The target was a nuclear transport factor 2 family protein from Sphingomonadaceae: MSEDHILDRFFNSMQGCRTDIVRECLTEDAIVWHSFDRVAMTPDDVVKSWEAIAARYTETSVTDIRRQTTPTGFVQQHLFVVRAGDGPRKAWPVCVVVQIADGRIARLDEYIDLSGGFEPAEGDLVTPGL

The starting binder was a nanobody: QVQLQESGGGLVQAGGSLRLSCTVSGRLPFNFVMGWFRQAAGKGREFVAAMYWRGGRAYHTDSVKGRFTISKDSAKNTMYLQMNSLKPEDTAVYYCAHAFPLGDPANDEDYDNWGQGTQVTVSS

Here is the predicted structure of the unmutated complex.
Amino acid sequence: MSEDHILDRFFNSMQGCRTDIVRECLTEDAIVWHSFDRVAMTPDDVVKSWEAIAARYTETSVTDIRRQTTPTGFVQQHLFVVRAGDGPRKAWPVCVVVQIADGRIARLDEYIDLSGGFEPAEGDLVTPGL
Amino acid sequence: QVQLQESGGGLVQAGGSLRLSCTVSGRLPFNFVMGWFRQAAGKGREFVAAMYWRGGRAYHTDSVKGRFTISKDSAKNTMYLQMNSLKPEDTAVYYCAHAFPLGDPANDEDYDNWGQGTQVTVSS
């Protein structure tokens, strides 16, 4: 069920660095962009970034998902959760604005408040009922 | 891993200028943060400036804005701190540091790798 949606498939591929799935989720000319550095990343750049995430964190997940359909794709709010080894977890609130073409991600703009990182409570590690 | 080497410290008169360099080597991710911190004798380490390597977004602590400028030369894998209008209170050991981009650029606890430091002494 968690991989029925293109965004779930895309974000879940970060755990274990499933780069084949990353490329299947993105159009060939896709752009992934983050508010913190304002750099447009190609699919190859996304693969490099996810390799770096997998080298740093043993656990990654996306939780507390709220998703809305738009005329051209989705808006999704979530927590991005990471853990390095046996250390404490860290989470950031995130909003992504996503454009879909041919059933794949053509553009993903991620707004993340890096100064808003926190140690999540157990309730933050699940998607609450709405 | 990532290795860092600072250079360019020294003794300078108040009102003078100095440029620090930090050479970065090793396996570098697509993007990363480079920062300058300083530590005066008997004090804690404080944030000076930082930048994202790609995209050029930069931060300076308020006490150095307009006087210090962080920059880079990508071809040389070198970060710089241009320090103008130096004051005696700028006297410190200056460290460069490297971080993964998911931390707070102003928080020294979010930096993974540190140089050995270079002394800057500003005489009155």

Residues are numbered sequentially along each chain, rather than by an antibody scheme. The site on the target took in a loop stretch (S35 to V39, and M41), helical residues (D45, K48, A52, I53, R56), strand residues (F80, K90, W92) and further loop residues (Y57, L114, S115). The nanobody met it with all three of its binding loops, CDR1, CDR2 and CDR3.

All structures and outcomes here were computed rather than measured, with each rank reflecting a model's prediction of the interface. Each variant was built on the running best and compared with it.

## Variant 1: Y52→F

Binder Y52, in CDR2, lay against target F36 and D37. With Y52→F, the design ranked about the same and was not kept. Phenylalanine held both contacts and added target L114, suggesting that the hydroxyl contributed little.

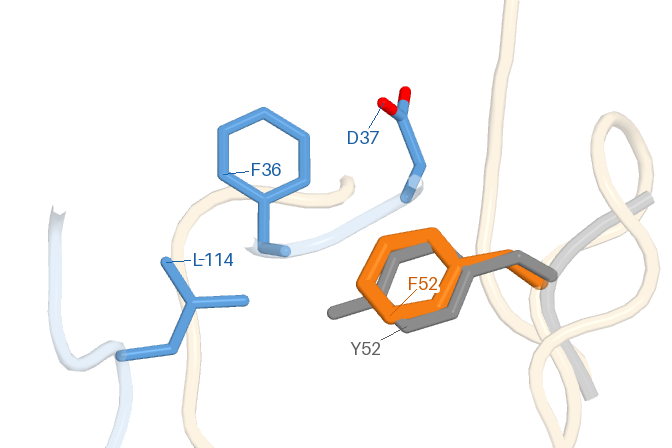
Y52→F beside target F36, D37 and L114, with the old side chain gray, the new one orange and target residues blue. Only one of the repeated predictions is pictured each time, with dashes for its possible hydrogen bonds; the discussion ignores those that don't recur across predictions.

## Variant 2: F30→H + F100→H

In CDR1, F30 rested on target V39, M41, D45 and K48; in CDR3, F100 covered target A52, I53, R56 and Y57. The double substitution ranked far lower. The model could not place the binder reliably. Smaller, more polar rings may have suited these largely nonpolar contacts poorly, though their separate effects were unknown.

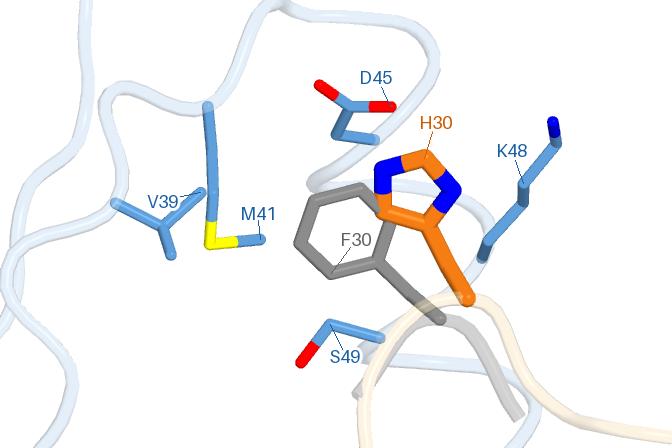
F30→H with target V39, M41, D45 and K48.

## Variant 3: G55→S

G55, in CDR2, only grazed target D37 and V39. Serine there ranked far lower, despite a new hydrogen bond to the backbone of target D37. The contacts did not explain the drop; perhaps the loop needed a backbone shape that glycine adopts most easily.

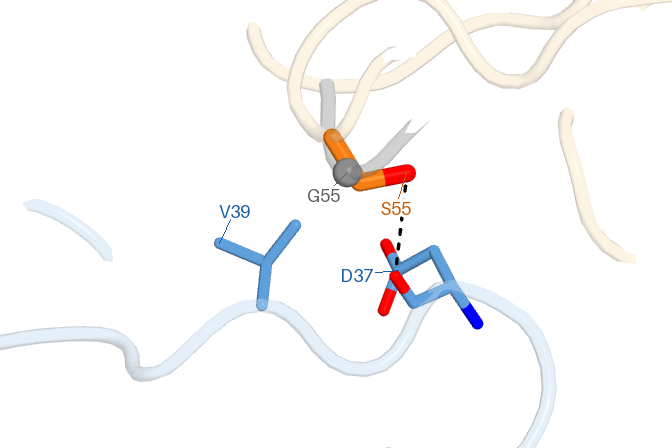
G55→S near target D37 and V39.

## Variant 4: N31→T + D112→Y

N31 (CDR1) hydrogen-bonded to target D37, and D112 (CDR3) formed a salt bridge with target R56. Replacing both put the design far lower. Threonine scarcely reached D37, while tyrosine leaned on R56 with no charge to pair with it. Either lost interaction could have been responsible.

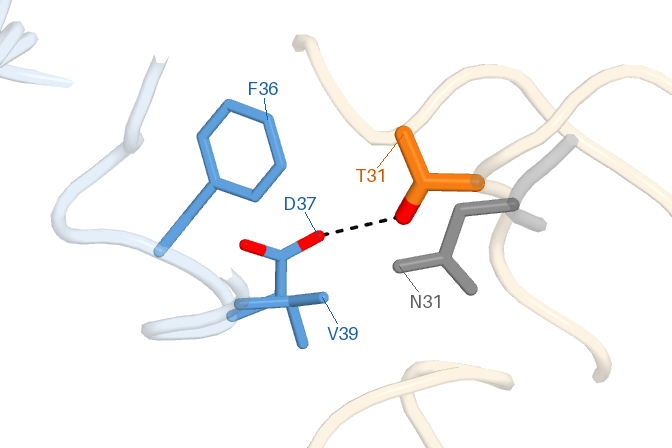
N31→T with target F36, D37 and V39.

## Variant 5: Y52→P + G55→R

Both substitutions fell in CDR2, where Y52 contacted target F36 and D37 and G55 brushed target D37 and V39. This variant ranked far lower and had no dependable docked arrangement. Proline removed an aromatic ring and arginine replaced a flexible glycine, so either might have distorted the loop.

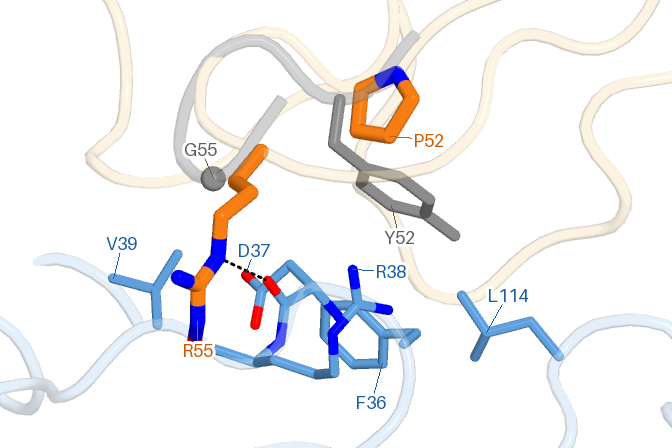
Y52→P + G55→R around target F36, D37, R38 and V39.

## Variant 6: F30→I + Y59→L

F30 lay across target V39, M41, D45 and K48, whereas Y59 (CDR2) made only slight contact with target F36. The rank was essentially unchanged, and the running best stayed.

Isoleucine retained D45 and K48, and leucine had no consistent partner. Binder N31 lost its hydrogen bond to target D37, as did binder R57 to target S35. Binder R54, however, gained contact with target V39 and a salt bridge to D45, which may have offset the losses.

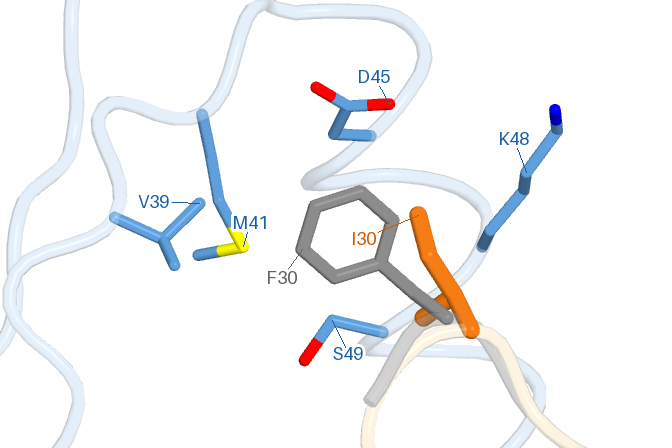
F30→I with target V39, M41, D45 and K48.

## Variant 7: F30→K + P101→R

Here the ring of F30, on target V39, M41, D45 and K48, was replaced along with P101 (CDR3), which skimmed target F36 and L114. The pair ranked far lower, leaving the binder's position uncertain. Positive charge near target K48 or hydrophobic F36 may have been unfavorable.

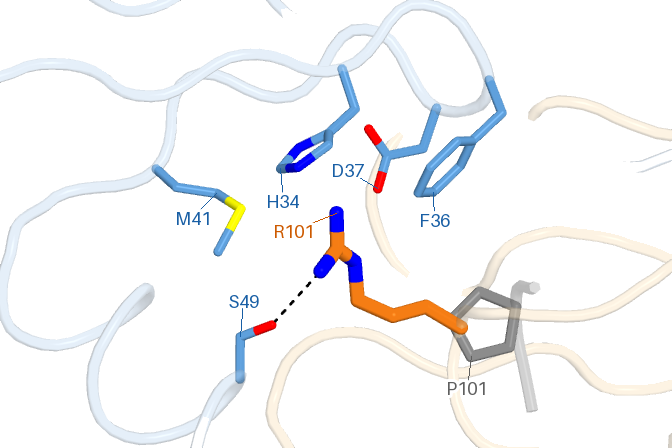
P101→R among target H34, F36, D37 and M41.

## Variant 8: P101→E

This time P101, with its light touch on target F36 and L114, was changed alone. The variant ranked higher and became the running best. Glutamate packed against F36, and neighboring binder L102 gained contact with that ring too. Since the new charge sat near the like-charged target D37, the benefit probably came from packing or from relaxing proline's backbone constraint.

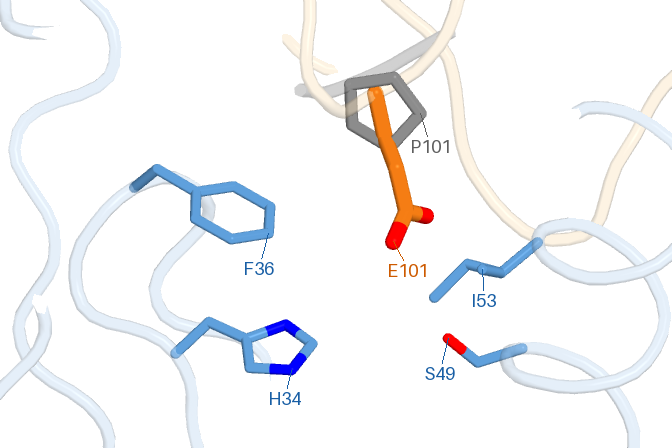
P101→E with target H34, F36, S49 and I53.

## Variant 9: R57→E + D110→M

Binder R57 (CDR2) hydrogen-bonded to the backbone of target S35 and F36 and lay against target R38, despite their like charges. D110 (CDR3) formed a salt bridge with target K90. The variant fell far lower, with no trustworthy model of the complex. Glutamate might have complemented R38, but it could not donate arginine's hydrogen bonds, and methionine could not replace the salt bridge.

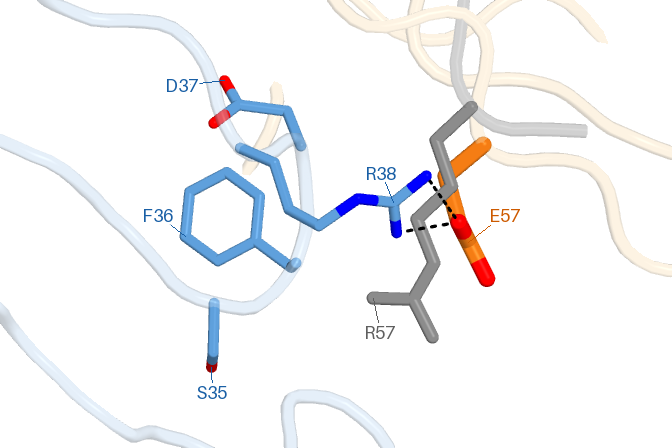
R57→E beside target S35, F36, D37 and R38.

## Variant 10: Y52→F

Y52, still on target F36 and D37, was changed again, now alongside binder E101. The rank held level, and tyrosine stayed. Phenylalanine again added target L114, and E101 no longer sat close to target D37, but neither shift brought an evident benefit.

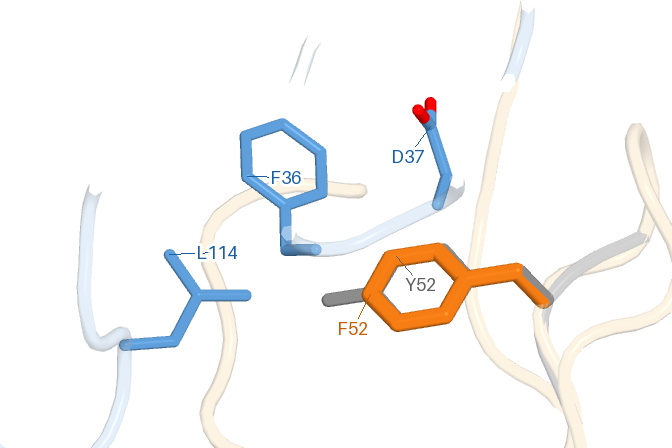
Y52→F with target F36, D37 and L114.

## Variant 11: N31→Y + R57→K

Both original residues hydrogen-bonded to the same target loop, N31 to D37 and R57 to the backbone of S35 and F36. The design ranked far lower and could not be docked with confidence. Lysine kept the charge but lacked arginine's branched set of hydrogen-bond donors, and tyrosine may have been too bulky. Neither was tested alone.

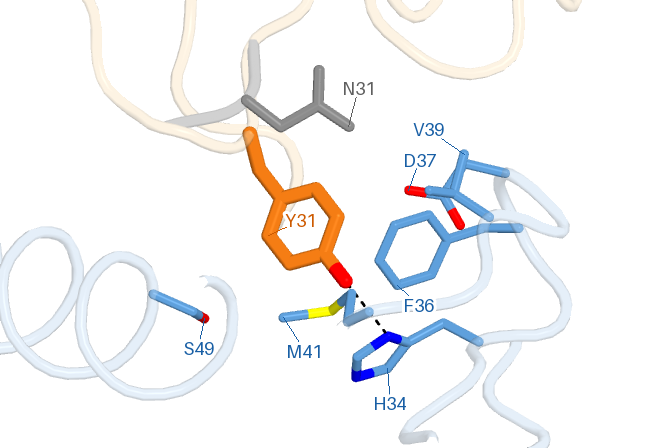
N31→Y among target F36, D37, V39 and M41.

## Variant 12: R54→I

R54, in CDR2, made only glancing contact with target D37 and V39. Isoleucine ranked lower, even though it packed on V39. The contacts offered no clear reason, although arginine's charge may have helped near acidic target D37 and D45.

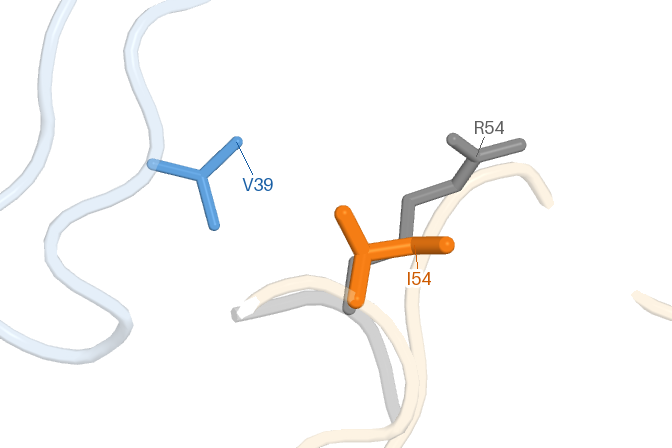
R54→I next to target V39.

## Variant 13: G55→Q + D104→I

G55 sat at the edge of target D37 and V39, and D104 (CDR3) rested on target S115. Together the substitutions ranked far lower, and no reliable complex emerged. This fitted a need for glycine at 55, though the change at 104 may also have contributed.

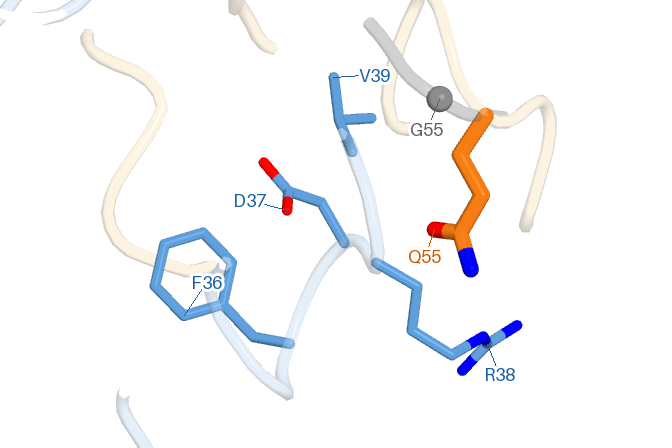
G55→Q near target F36, D37, R38 and V39.

## Variant 14: F100→V

F100 spanned target A52, I53, R56 and Y57. With valine, the design ranked lower. Only the R56 contact remained, and binder L102 exchanged target F36 for F80. Binder P29 picked up target A52, but valine appeared too short to cover the patch.

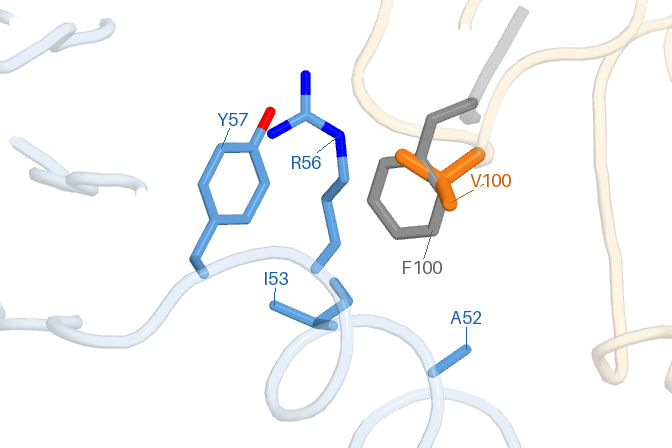
F100→V with target A52, I53, R56 and Y57.

## Variant 15: L102→S

L102, in CDR3, nestled among the aromatic target residues F36, Y57 and W92. Serine sent the design far lower, and its placement became uncertain. A small polar side chain presumably left this hydrophobic surface unfilled.

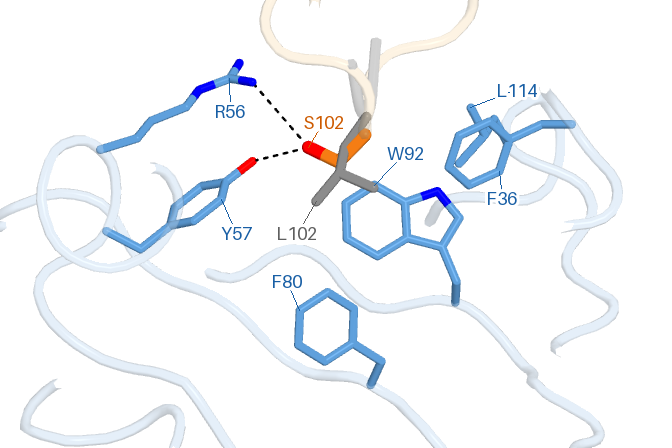
L102→S among target F36, Y57, F80 and W92.

## Variant 16: F30→W + E101→I

In the running best, F30 touched target M41, D45, K48 and S49, while E101 lay on target F36, close to D37. The pair ranked higher, and both substitutions were carried forward.

Tryptophan covered V39, M41, D45 and K48 and hydrogen-bonded to D45, which its ring NH permits and phenylalanine cannot do. Isoleucine kept the F36 contact without placing a negative charge near D37. Either change, or both, could have accounted for the gain.

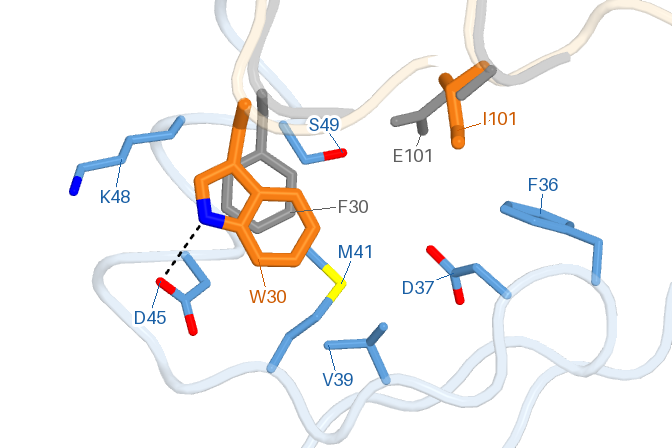
F30→W + E101→I with target F36, D37, V39, M41, D45 and K48.

## Variant 17: L102→M

L102 now contacted target F36 and W92. Methionine ranked about level with it, so leucine was retained. The longer side chain also reached target F80 and L114, suggesting that a sizable hydrophobic residue sufficed and extra reach added little.

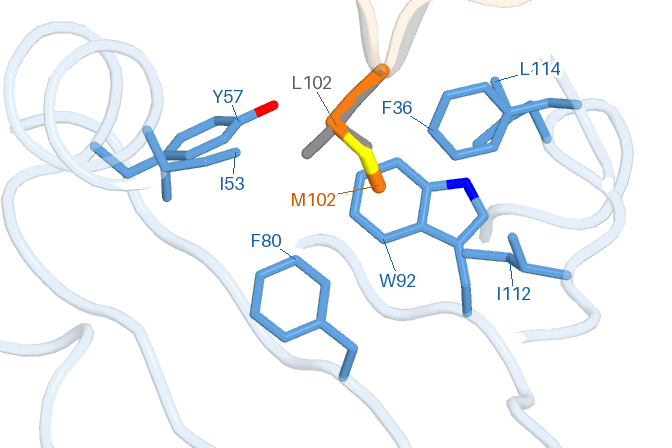
L102→M with target F36, F80, W92 and L114.

## Variant 18: F100→Y

F100 still covered target A52, I53, R56 and Y57. Adding a hydroxyl gave a variant that ranked lower and was set aside. Tyrosine kept R56 and Y57 but lost A52 and I53, perhaps because accommodating the polar group shifted the ring.

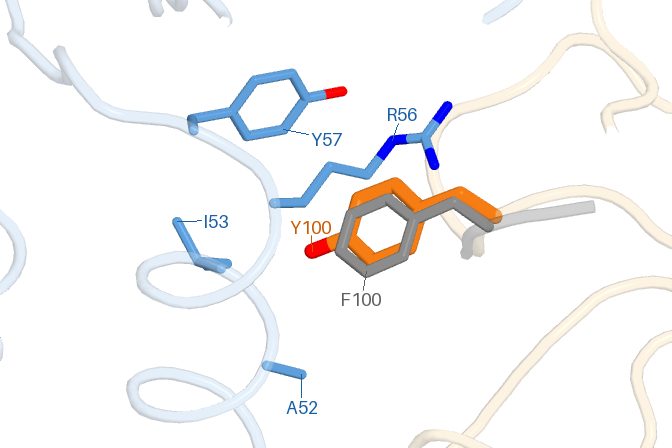
F100→Y with target A52, I53, R56 and Y57.

## What the predictions favored

The overall best was variant 16, which differed from the start by F30→W + P101→I: QVQLQESGGGLVQAGGSLRLSCTVSGRLPWNFVMGWFRQAAGKGREFVAAMYWRGGRAYHTDSVKGRFTISKDSAKNTMYLQMNSLKPEDTAVYYCAHAFILGDPANDEDYDNWGQGTQVTVSS

It ranked far higher than the starting design, with a confidently predicted interface.

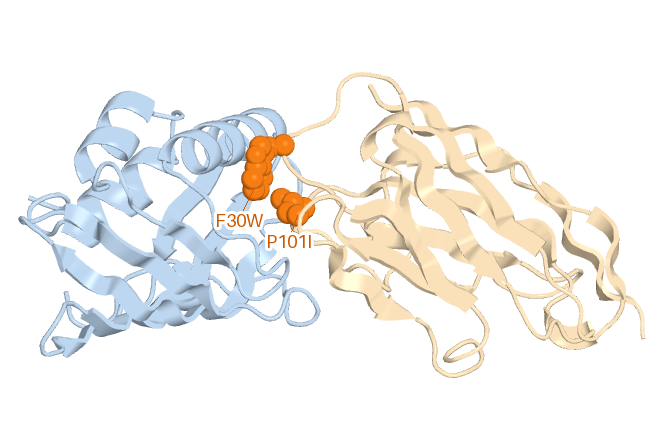
The final complex, with the target pale blue, the binder pale orange and the side chains that differ from the start as orange spheres.

The predictions favored a hydrophobic CDR3 segment: phenylalanine at binder 100 over target A52, I53, R56 and Y57, isoleucine at 101 on target F36, and leucine or methionine at 102 against target F36 and W92. Position 101 also accepted glutamate, which outranked proline. The best design had tryptophan at 30, combining broad packing with a hydrogen bond to target D45. At 52, either tyrosine or phenylalanine served.

Around these, the favored design kept binder N31 and R57 hydrogen-bonded to the target's S35 to D37 loop, and binder D110 and D112 paired with target K90 and R56. These four were changed only in double substitutions, so their individual importance remained uncertain.

The predictions argued against replacing binder G55, exchanging R54 for isoleucine, shrinking or hydroxylating F100, and putting a small polar residue at 102. Histidine or lysine at 30 and arginine at 101 also fared poorly, though only in combinations. Added contacts alone did not ensure stronger predicted binding.